The starting design is a 68-residue minibinder of two helices that finds no well-defined position on its target, a bacterial ACT domain-containing protein. All structures and effects on binding described here are computed rather than measured.

Target sequence: MTAPPIDRYWPIARDKPGLLVAMMRHLAGDAHISFEGDLSRCSFASSLSPSSEETPVLRRHTSYPVQDFVVLPMKPESVRPILNIVLPGNRYLEDIIHVQIEKEGKLQFGSYDNFHHECIVGFPPGVTPEILDRLQSSGVVRSWSVPHEGARRWHG

Starting binder sequence: QSIKEIEEEILEILRIAAKLLEEILDELLEIADEVEDKEEVDEMIEEVHEMKRAVREAYFLIKQEARR

The two are predicted to dock like this:
Amino acid sequence: MTAPPIDRYWPIARDKPGLLVAMMRHLAGDAHISFEGDLSRCSFASSLSPSSEETPVLRRHTSYPVQDFVVLPMKPESVRPILNIVLPGNRYLEDIIHVQIEKEGKLQFGSYDNFHHECIVGFPPGVTPEILDRLQSSGVVRSWSVPHEGARRWHG
Amino acid sequence: QSIKEIEEEILEILRIAAKLLEEILDELLEIADEVEDKEEVDEMIEEVHEMKRAVREAYFLIKQEARR
């Protein structure tokens, strides 16, 4: 009599920019990140290898109105340059609607509908109770839970 | 005053509205942690979030038109 393995966690953000920073730093390396939303004020240098094409894991989540979309390799050294482009001066209007991080071919973090409190997901092995508890203690995560059986309505 | 100038003013109003709605949402989430009757606060949270979603949708639709 064993419980099924836990396959995801549902964090609720308190500090949305802080959660993005924490997830990018934690998951960087053999990883890709996608941003979807209004990217008209984002100029990604060619050295960051931006692509507008979906990957098998990193898909668009808004079909109407059609949003800008970019996928970037996410190496440890590229985290700060990417953040300087997408979070300049801690802008409050959330031009970025959806953020997703894939690592080694598997989705590890998704935040949808501008970090909506019911639309954030983390997956092991990248996202674990240990990191979520740490982020809660630091005030970045308000709370987190494990989905009950049959729970639905998440993007990603 | 041109169409472009009007569109830019509307976009700024929508940006400010979205920011205010986000601030209200953050306050409601703090309140929900402290009250015994969470259901009324949770309903307010859903209503504010639906308003924010509508504001964001309007923002992006107008911005798509302004890019043309």

Each mutant is compared with its parent, the best design at that point. The first changes the binder's glutamate 30 to proline in helix 1, and arginine 56 to phenylalanine and phenylalanine 60 to leucine in helix 2. None of the original residues has a reliable partner. It would seem that these substitutions leave predicted affinity lower. The mutant is also poorly placed, so contacts offer no explanation, although proline may disturb the helix.

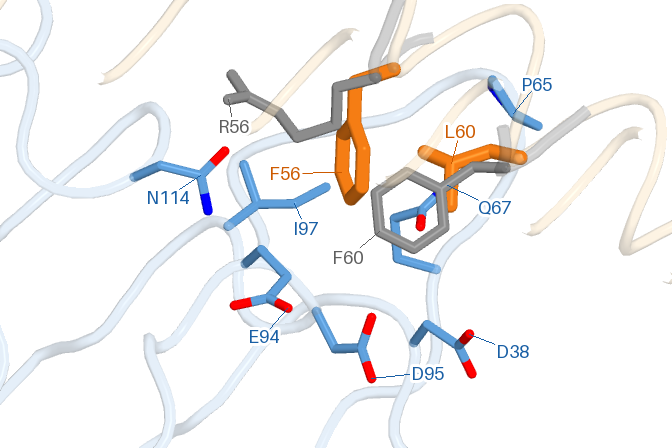
Phenylalanine 60 to leucine and arginine 56 to phenylalanine near target Pro65, Ile97 and Asn114, with old side chains gray, new ones orange and target residues blue. Dashes in these pictures mark polar contacts in a single prediction; the discussion ignores those that don't recur across predictions.

Glutamate 46 to serine alters a helix 2 residue that likewise has no assignable contacts. With this substitution, modelled binding stays about flat. The binder's position remains uncertain, and the starting design is retained.

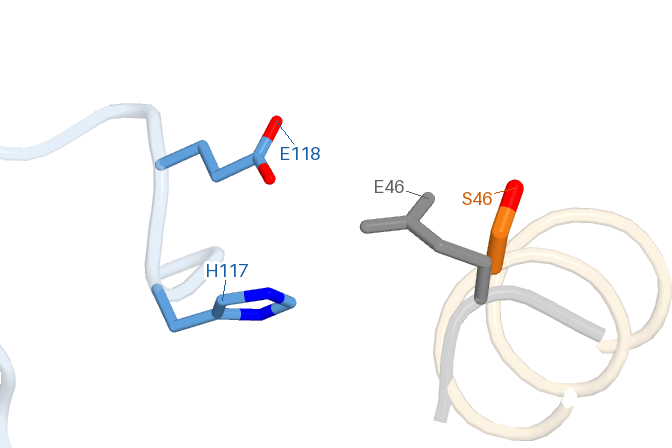
Glutamate 46 to serine, with target His117 and Glu118.

The next mutant of this unplaced parent combines leucine 29 to valine and glutamate 30 to aspartate in helix 1 with lysine 63 to leucine in helix 2. The predicted effect is a far tighter hold. The binder now docks in a defined way: Val29 lies against target His117 and Arg142, Asp30 forms a salt bridge with that arginine, and Leu63 meets target Asp38. Anchoring both helices may settle the complex, though no single substitution can be credited. All three are carried forward.

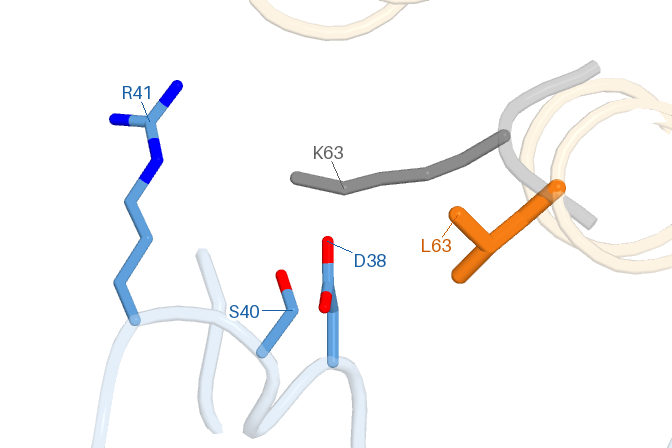
Lysine 63 to leucine, with target Asp38, Ser40 and Arg41.

In helix 1, the binder's Lys19 rests against target Tyr92. Given lysine 19 to asparagine, the binder is expected to bind worse. Asn19 still meets the tyrosine, but binder Lys52 and Arg56 lose their hydrogen bonds to the target's Asp113 backbone and Asn114, respectively. Asparagine suits helices poorly and may shift how the binder sits.

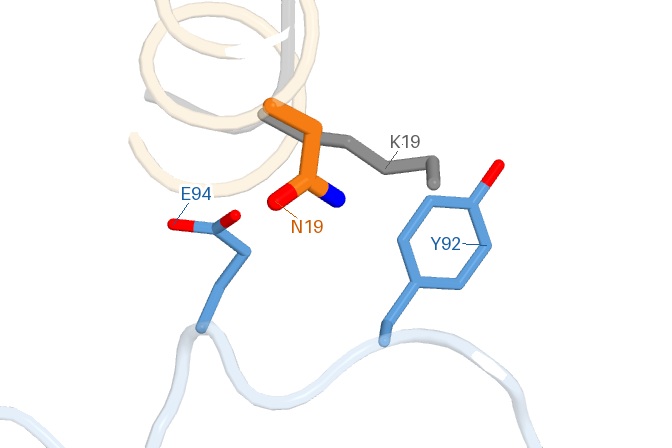
Lysine 19 to asparagine, with target Tyr92 and Glu94.

Arginine 15 to lysine replaces a helix 1 residue that pairs with target Asp38 and Asp95, close to the like charge of target Arg41. Predicted affinity seems to remain where it was. Lys15 keeps the Asp95 bridge and the nearby arginine, loses Asp38 and touches target Glu94. Keeping the positive charge may be enough, and the parent is unchanged.

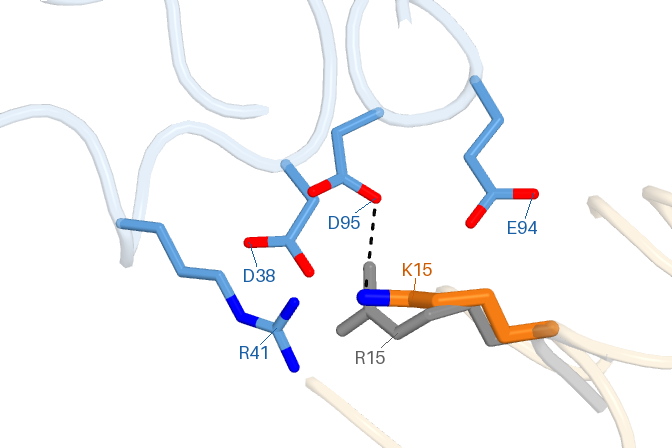
Arginine 15 to lysine, with target Asp38, Arg41, Glu94 and Asp95.

Further along helix 1, Glu22 forms a salt bridge with target Lys16. If glutamate 22 to serine is applied, computed binding goes up. Ser22 hydrogen-bonds to target Glu94, which also gains a salt bridge from binder Lys52, while binder Lys52 and Arg53 give up links to target Asp113. Removing a negative charge near Glu94 plausibly outweighs these losses. This mutant becomes the parent.

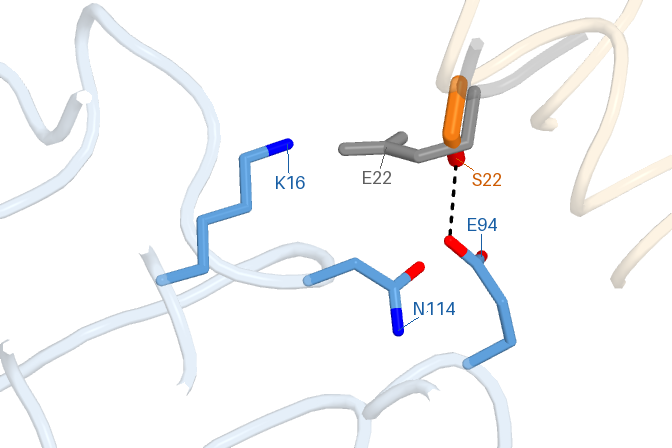
Glutamate 22 to serine, with target Lys16, Glu94 and Asn114.

Glutamate 8 to lysine in helix 1 is next combined with leucine 63 to lysine and glutamine 64 to alanine in helix 2. In the parent, Glu8 has no steady partner, Leu63 lies against target Asp38, and Gln64 grazes target Pro65 and Val66. The modelled hold is far looser. Lys8 and Ala64 make no lasting contact, while Lys63 bridges to target Asp38 and Asp68, and binder Arg67 loses its bridge to Asp38. The lysine may compete with that arginine, but the three effects cannot be separated here.

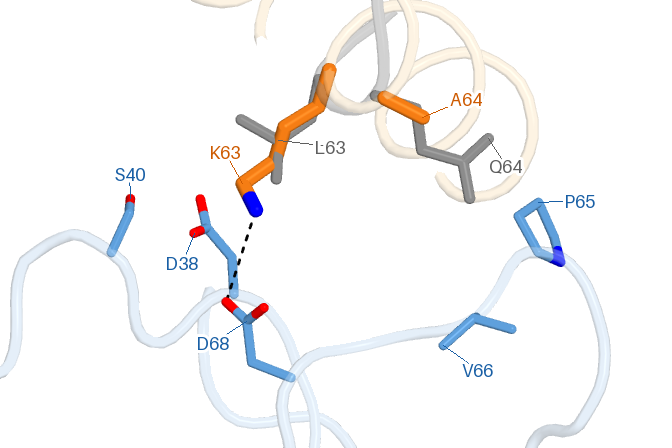
Leucine 63 to lysine and glutamine 64 to alanine, with target Asp38, Pro65, Val66 and Asp68.

The binder's Val29 sits against target His117 and Arg142. Given valine 29 to methionine, the binder is predicted to bind better. Met29 keeps both partners, while binder Asp33 gains a salt bridge to target Arg14 and binder His49 a hydrogen bond to target His117. The longer, unbranched side chain may fit this surface better and let its neighbours settle. Methionine is carried forward.

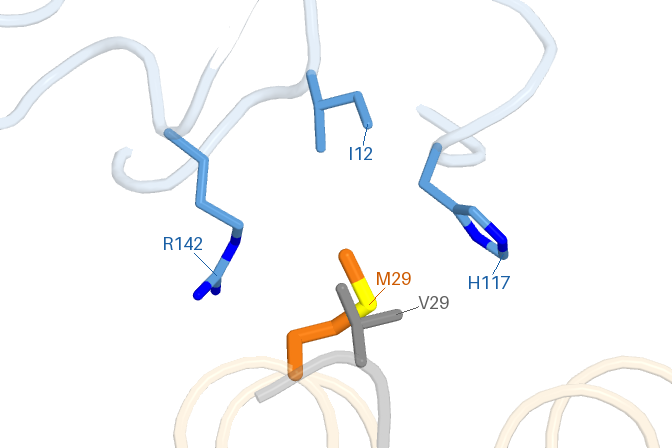
Valine 29 to methionine, with target Ile12, His117 and Arg142.

Glutamine 64 to alanine is now made alone, at a binder residue that only brushes target Tyr64 and Pro65. This appears to leave predicted affinity about where it was, and it is not kept. Ala64 has no stable contact, so the glutamine seems dispensable, and the earlier triple mutant probably suffered from one or both of its lysines.

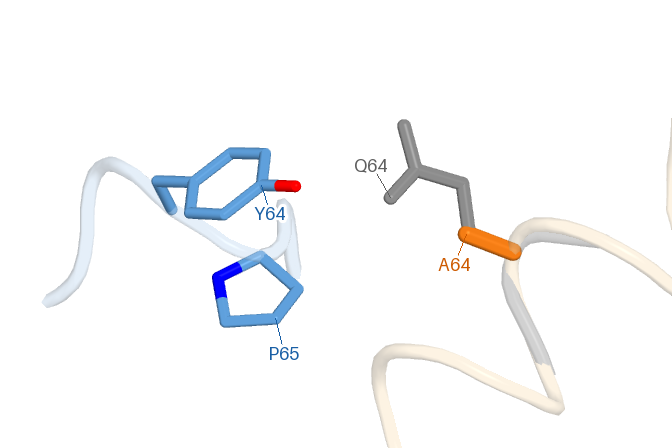
Glutamine 64 to alanine, with target Tyr64 and Pro65.

In helix 2, Phe60 nestles among target Gly37, Asp38, Pro65, Gln67 and Ile97. When phenylalanine 60 to leucine is applied alone, modelled binding falls sharply. Leu60 reaches only Pro65 and Gln67, and binder Arg56 loses its packing and salt bridge with target Asp113. Leucine is probably too small to fill the site of the aromatic ring.

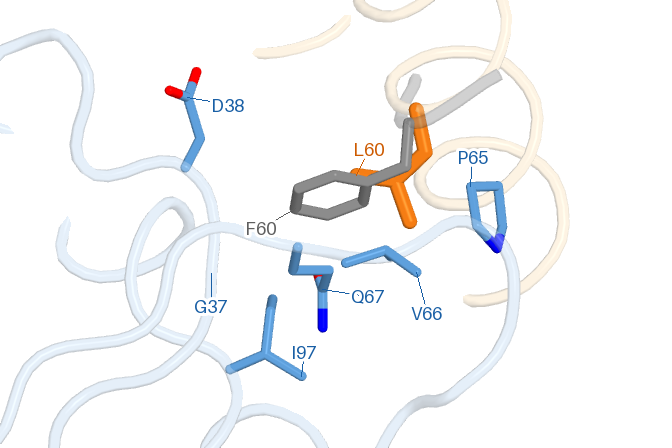
Phenylalanine 60 to leucine, with target Gly37, Asp38, Pro65, Gln67 and Ile97.

Lysine 52 to methionine removes a helix 2 charge that pairs with target Glu94 and hydrogen-bonds to target Asn114, near the like charge of target Lys16. The predicted result is a looser hold. Met52 has no persistent contact, suggesting that the amino group's polar interactions are worth more than any repulsion it incurs.

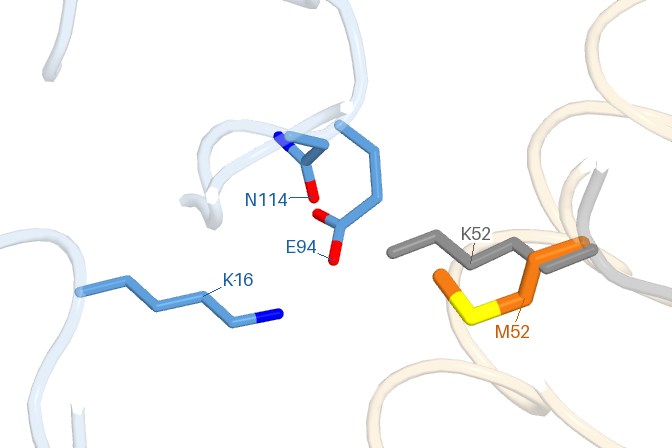
Lysine 52 to methionine, with target Lys16, Glu94 and Asn114.

On the same helix, Glu57 leans on target Pro65. Given glutamate 57 to phenylalanine, the binder is expected to bind much as before. The ring adds contact with target Tyr64, but perhaps remains too exposed to bring a benefit. The parent keeps its glutamate.

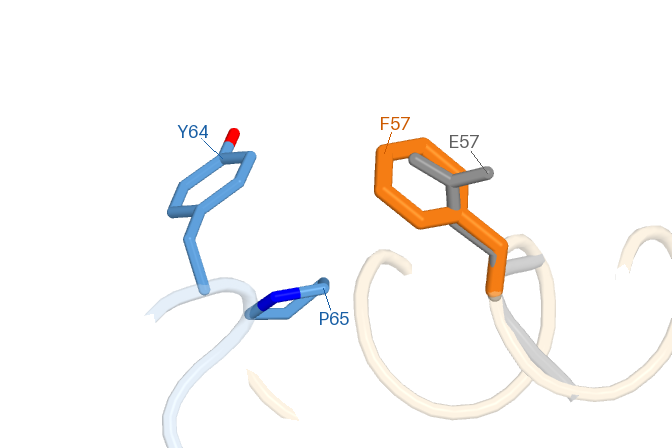
Glutamate 57 to phenylalanine, with target Tyr64 and Pro65.

Lysine 19 to isoleucine revisits a binder position that now only skims target Glu94. Computed affinity would seem essentially unchanged, and lysine stays. Ile19 rests against that glutamate without evident gain. Its tolerance suggests that asparagine's earlier cost came from helix preference more than lost charge, although the parents differ.

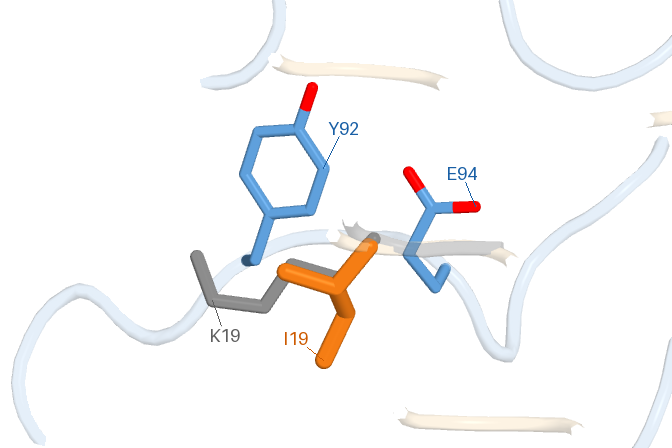
Lysine 19 to isoleucine, with target Tyr92 and Glu94.

Another mutant joins aspartate 33 to glycine, glutamate 57 to methionine and phenylalanine 60 to tryptophan. In the parent, Asp33 of helix 1 bridges target Arg14 and Arg142, Glu57 touches target Pro65, and Phe60 occupies the site reaching to target Gly37 and Ile97. With these substitutions, predicted binding goes down. Gly33 loses both bridges, Met57 keeps Pro65, and Trp60 exchanges Gly37 and Ile97 for target Val66. Binder Arg56 and Leu61 also lose packing against target Asp113 and Tyr64, respectively. Either the lost charge or an oversized ring could be responsible.

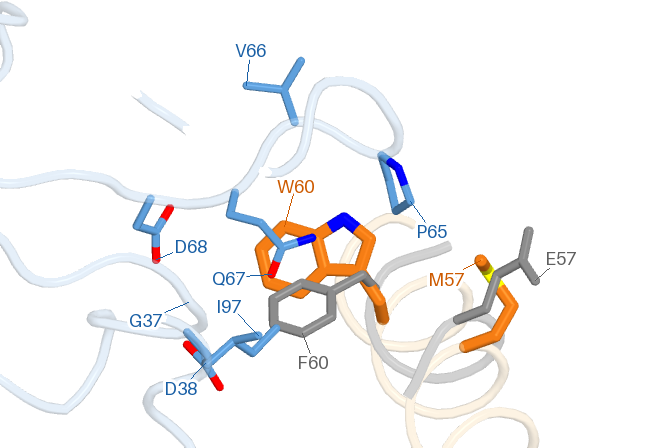
Phenylalanine 60 to tryptophan and glutamate 57 to methionine, with target Gly37, Pro65, Val66 and Ile97.

Aspartate 33 to glutamate lengthens the binder acid that pairs with target Arg14 and Arg142. The modelled hold is neither tighter nor looser, so aspartate is retained. Glu33 preserves both salt bridges, and binder Asp26 gains a backbone hydrogen bond with Arg142. Charge appears to matter more here than length.

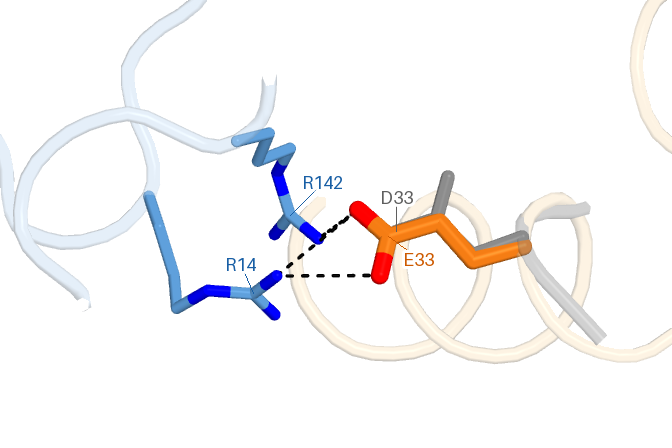
Aspartate 33 to glutamate, with target Arg14 and Arg142.

Aspartate 30 to asparagine, arginine 56 to proline and leucine 61 to phenylalanine are made together. Beforehand, Asp30 bridges target Arg14 and Arg142, Arg56 engages target Ile97 and Asp113, and Leu61 covers target Tyr64 and Pro65. So altered, the binder is predicted to bind far worse. Asn30 makes only a hydrogen bond to Arg142, Pro56 loses contact, Phe61 scarcely reaches its partners, and binder His49 loses its bond to target His117. Proline probably distorts helix 2, though all three substitutions may contribute.

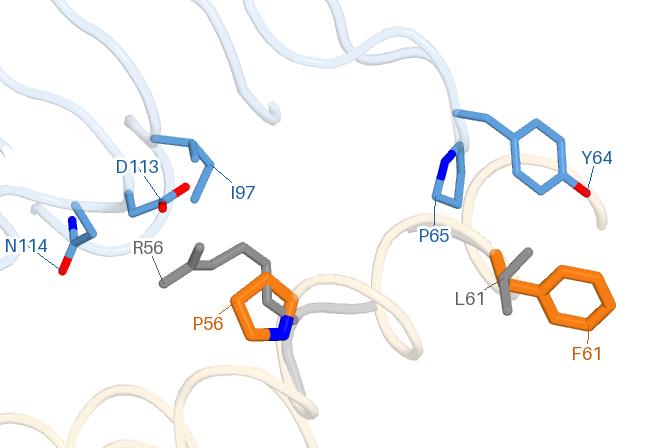
Arginine 56 to proline and leucine 61 to phenylalanine, with target Tyr64, Pro65, Ile97 and Asp113.

Leucine 63 to aspartate changes the binder residue lying against target Asp38. It would seem to leave predicted affinity far lower. Asp63 places one carboxylate beside another, so repulsion is a likely cause. Since the designs with lysine here also fared poorly, albeit alongside other differences, the loss of nonpolar packing may matter too.

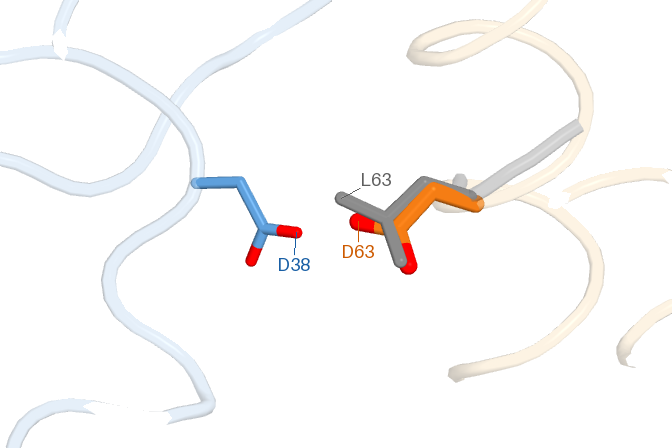
Leucine 63 to aspartate, with target Asp38.

The best design overall is the mutant that introduced Met29, which also inherits Ser22, Asp30 and Leu63. It has a well-defined modelled interface and is predicted to bind far better than the starting design.

Its sequence is: QSIKEIEEEILEILRIAAKLLSEILDELMDIADEVEDKEEVDEMIEEVHEMKRAVREAYFLILQEARR

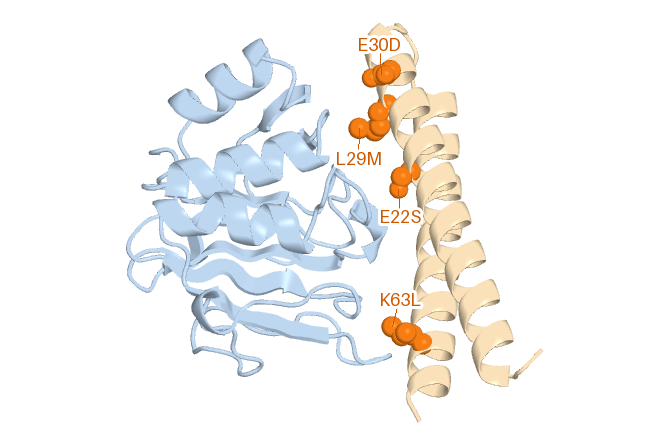
The whole final complex, with the target pale blue, the binder pale orange and side chains that differ from the start as orange spheres.

The predictions favor a binder that engages this target with both helices. On helix 1, they favor methionine at 29 against target His117 and Arg142, acids at 30 and 33 facing target Arg14 and Arg142, and a small polar serine at 22 beside target Glu94. On helix 2, they favor phenylalanine at 60 in the site bounded by target Gly37, Pro65 and Ile97, and leucine at 63 against target Asp38. Lysine at 52 pairs with target Glu94 and, on less direct evidence, arginines at 56 and 67 serve target Asp113 and Asp38. Binder positions 15, 57 and 64 tolerate the single substitutions tried. The predictions disfavor leucine at 60, a charge at 63, loss of the charge at 52 and asparagine at 19. Tryptophan at 60, glycine at 33 and proline within either helix are also suspect, although these appear only in combined mutants.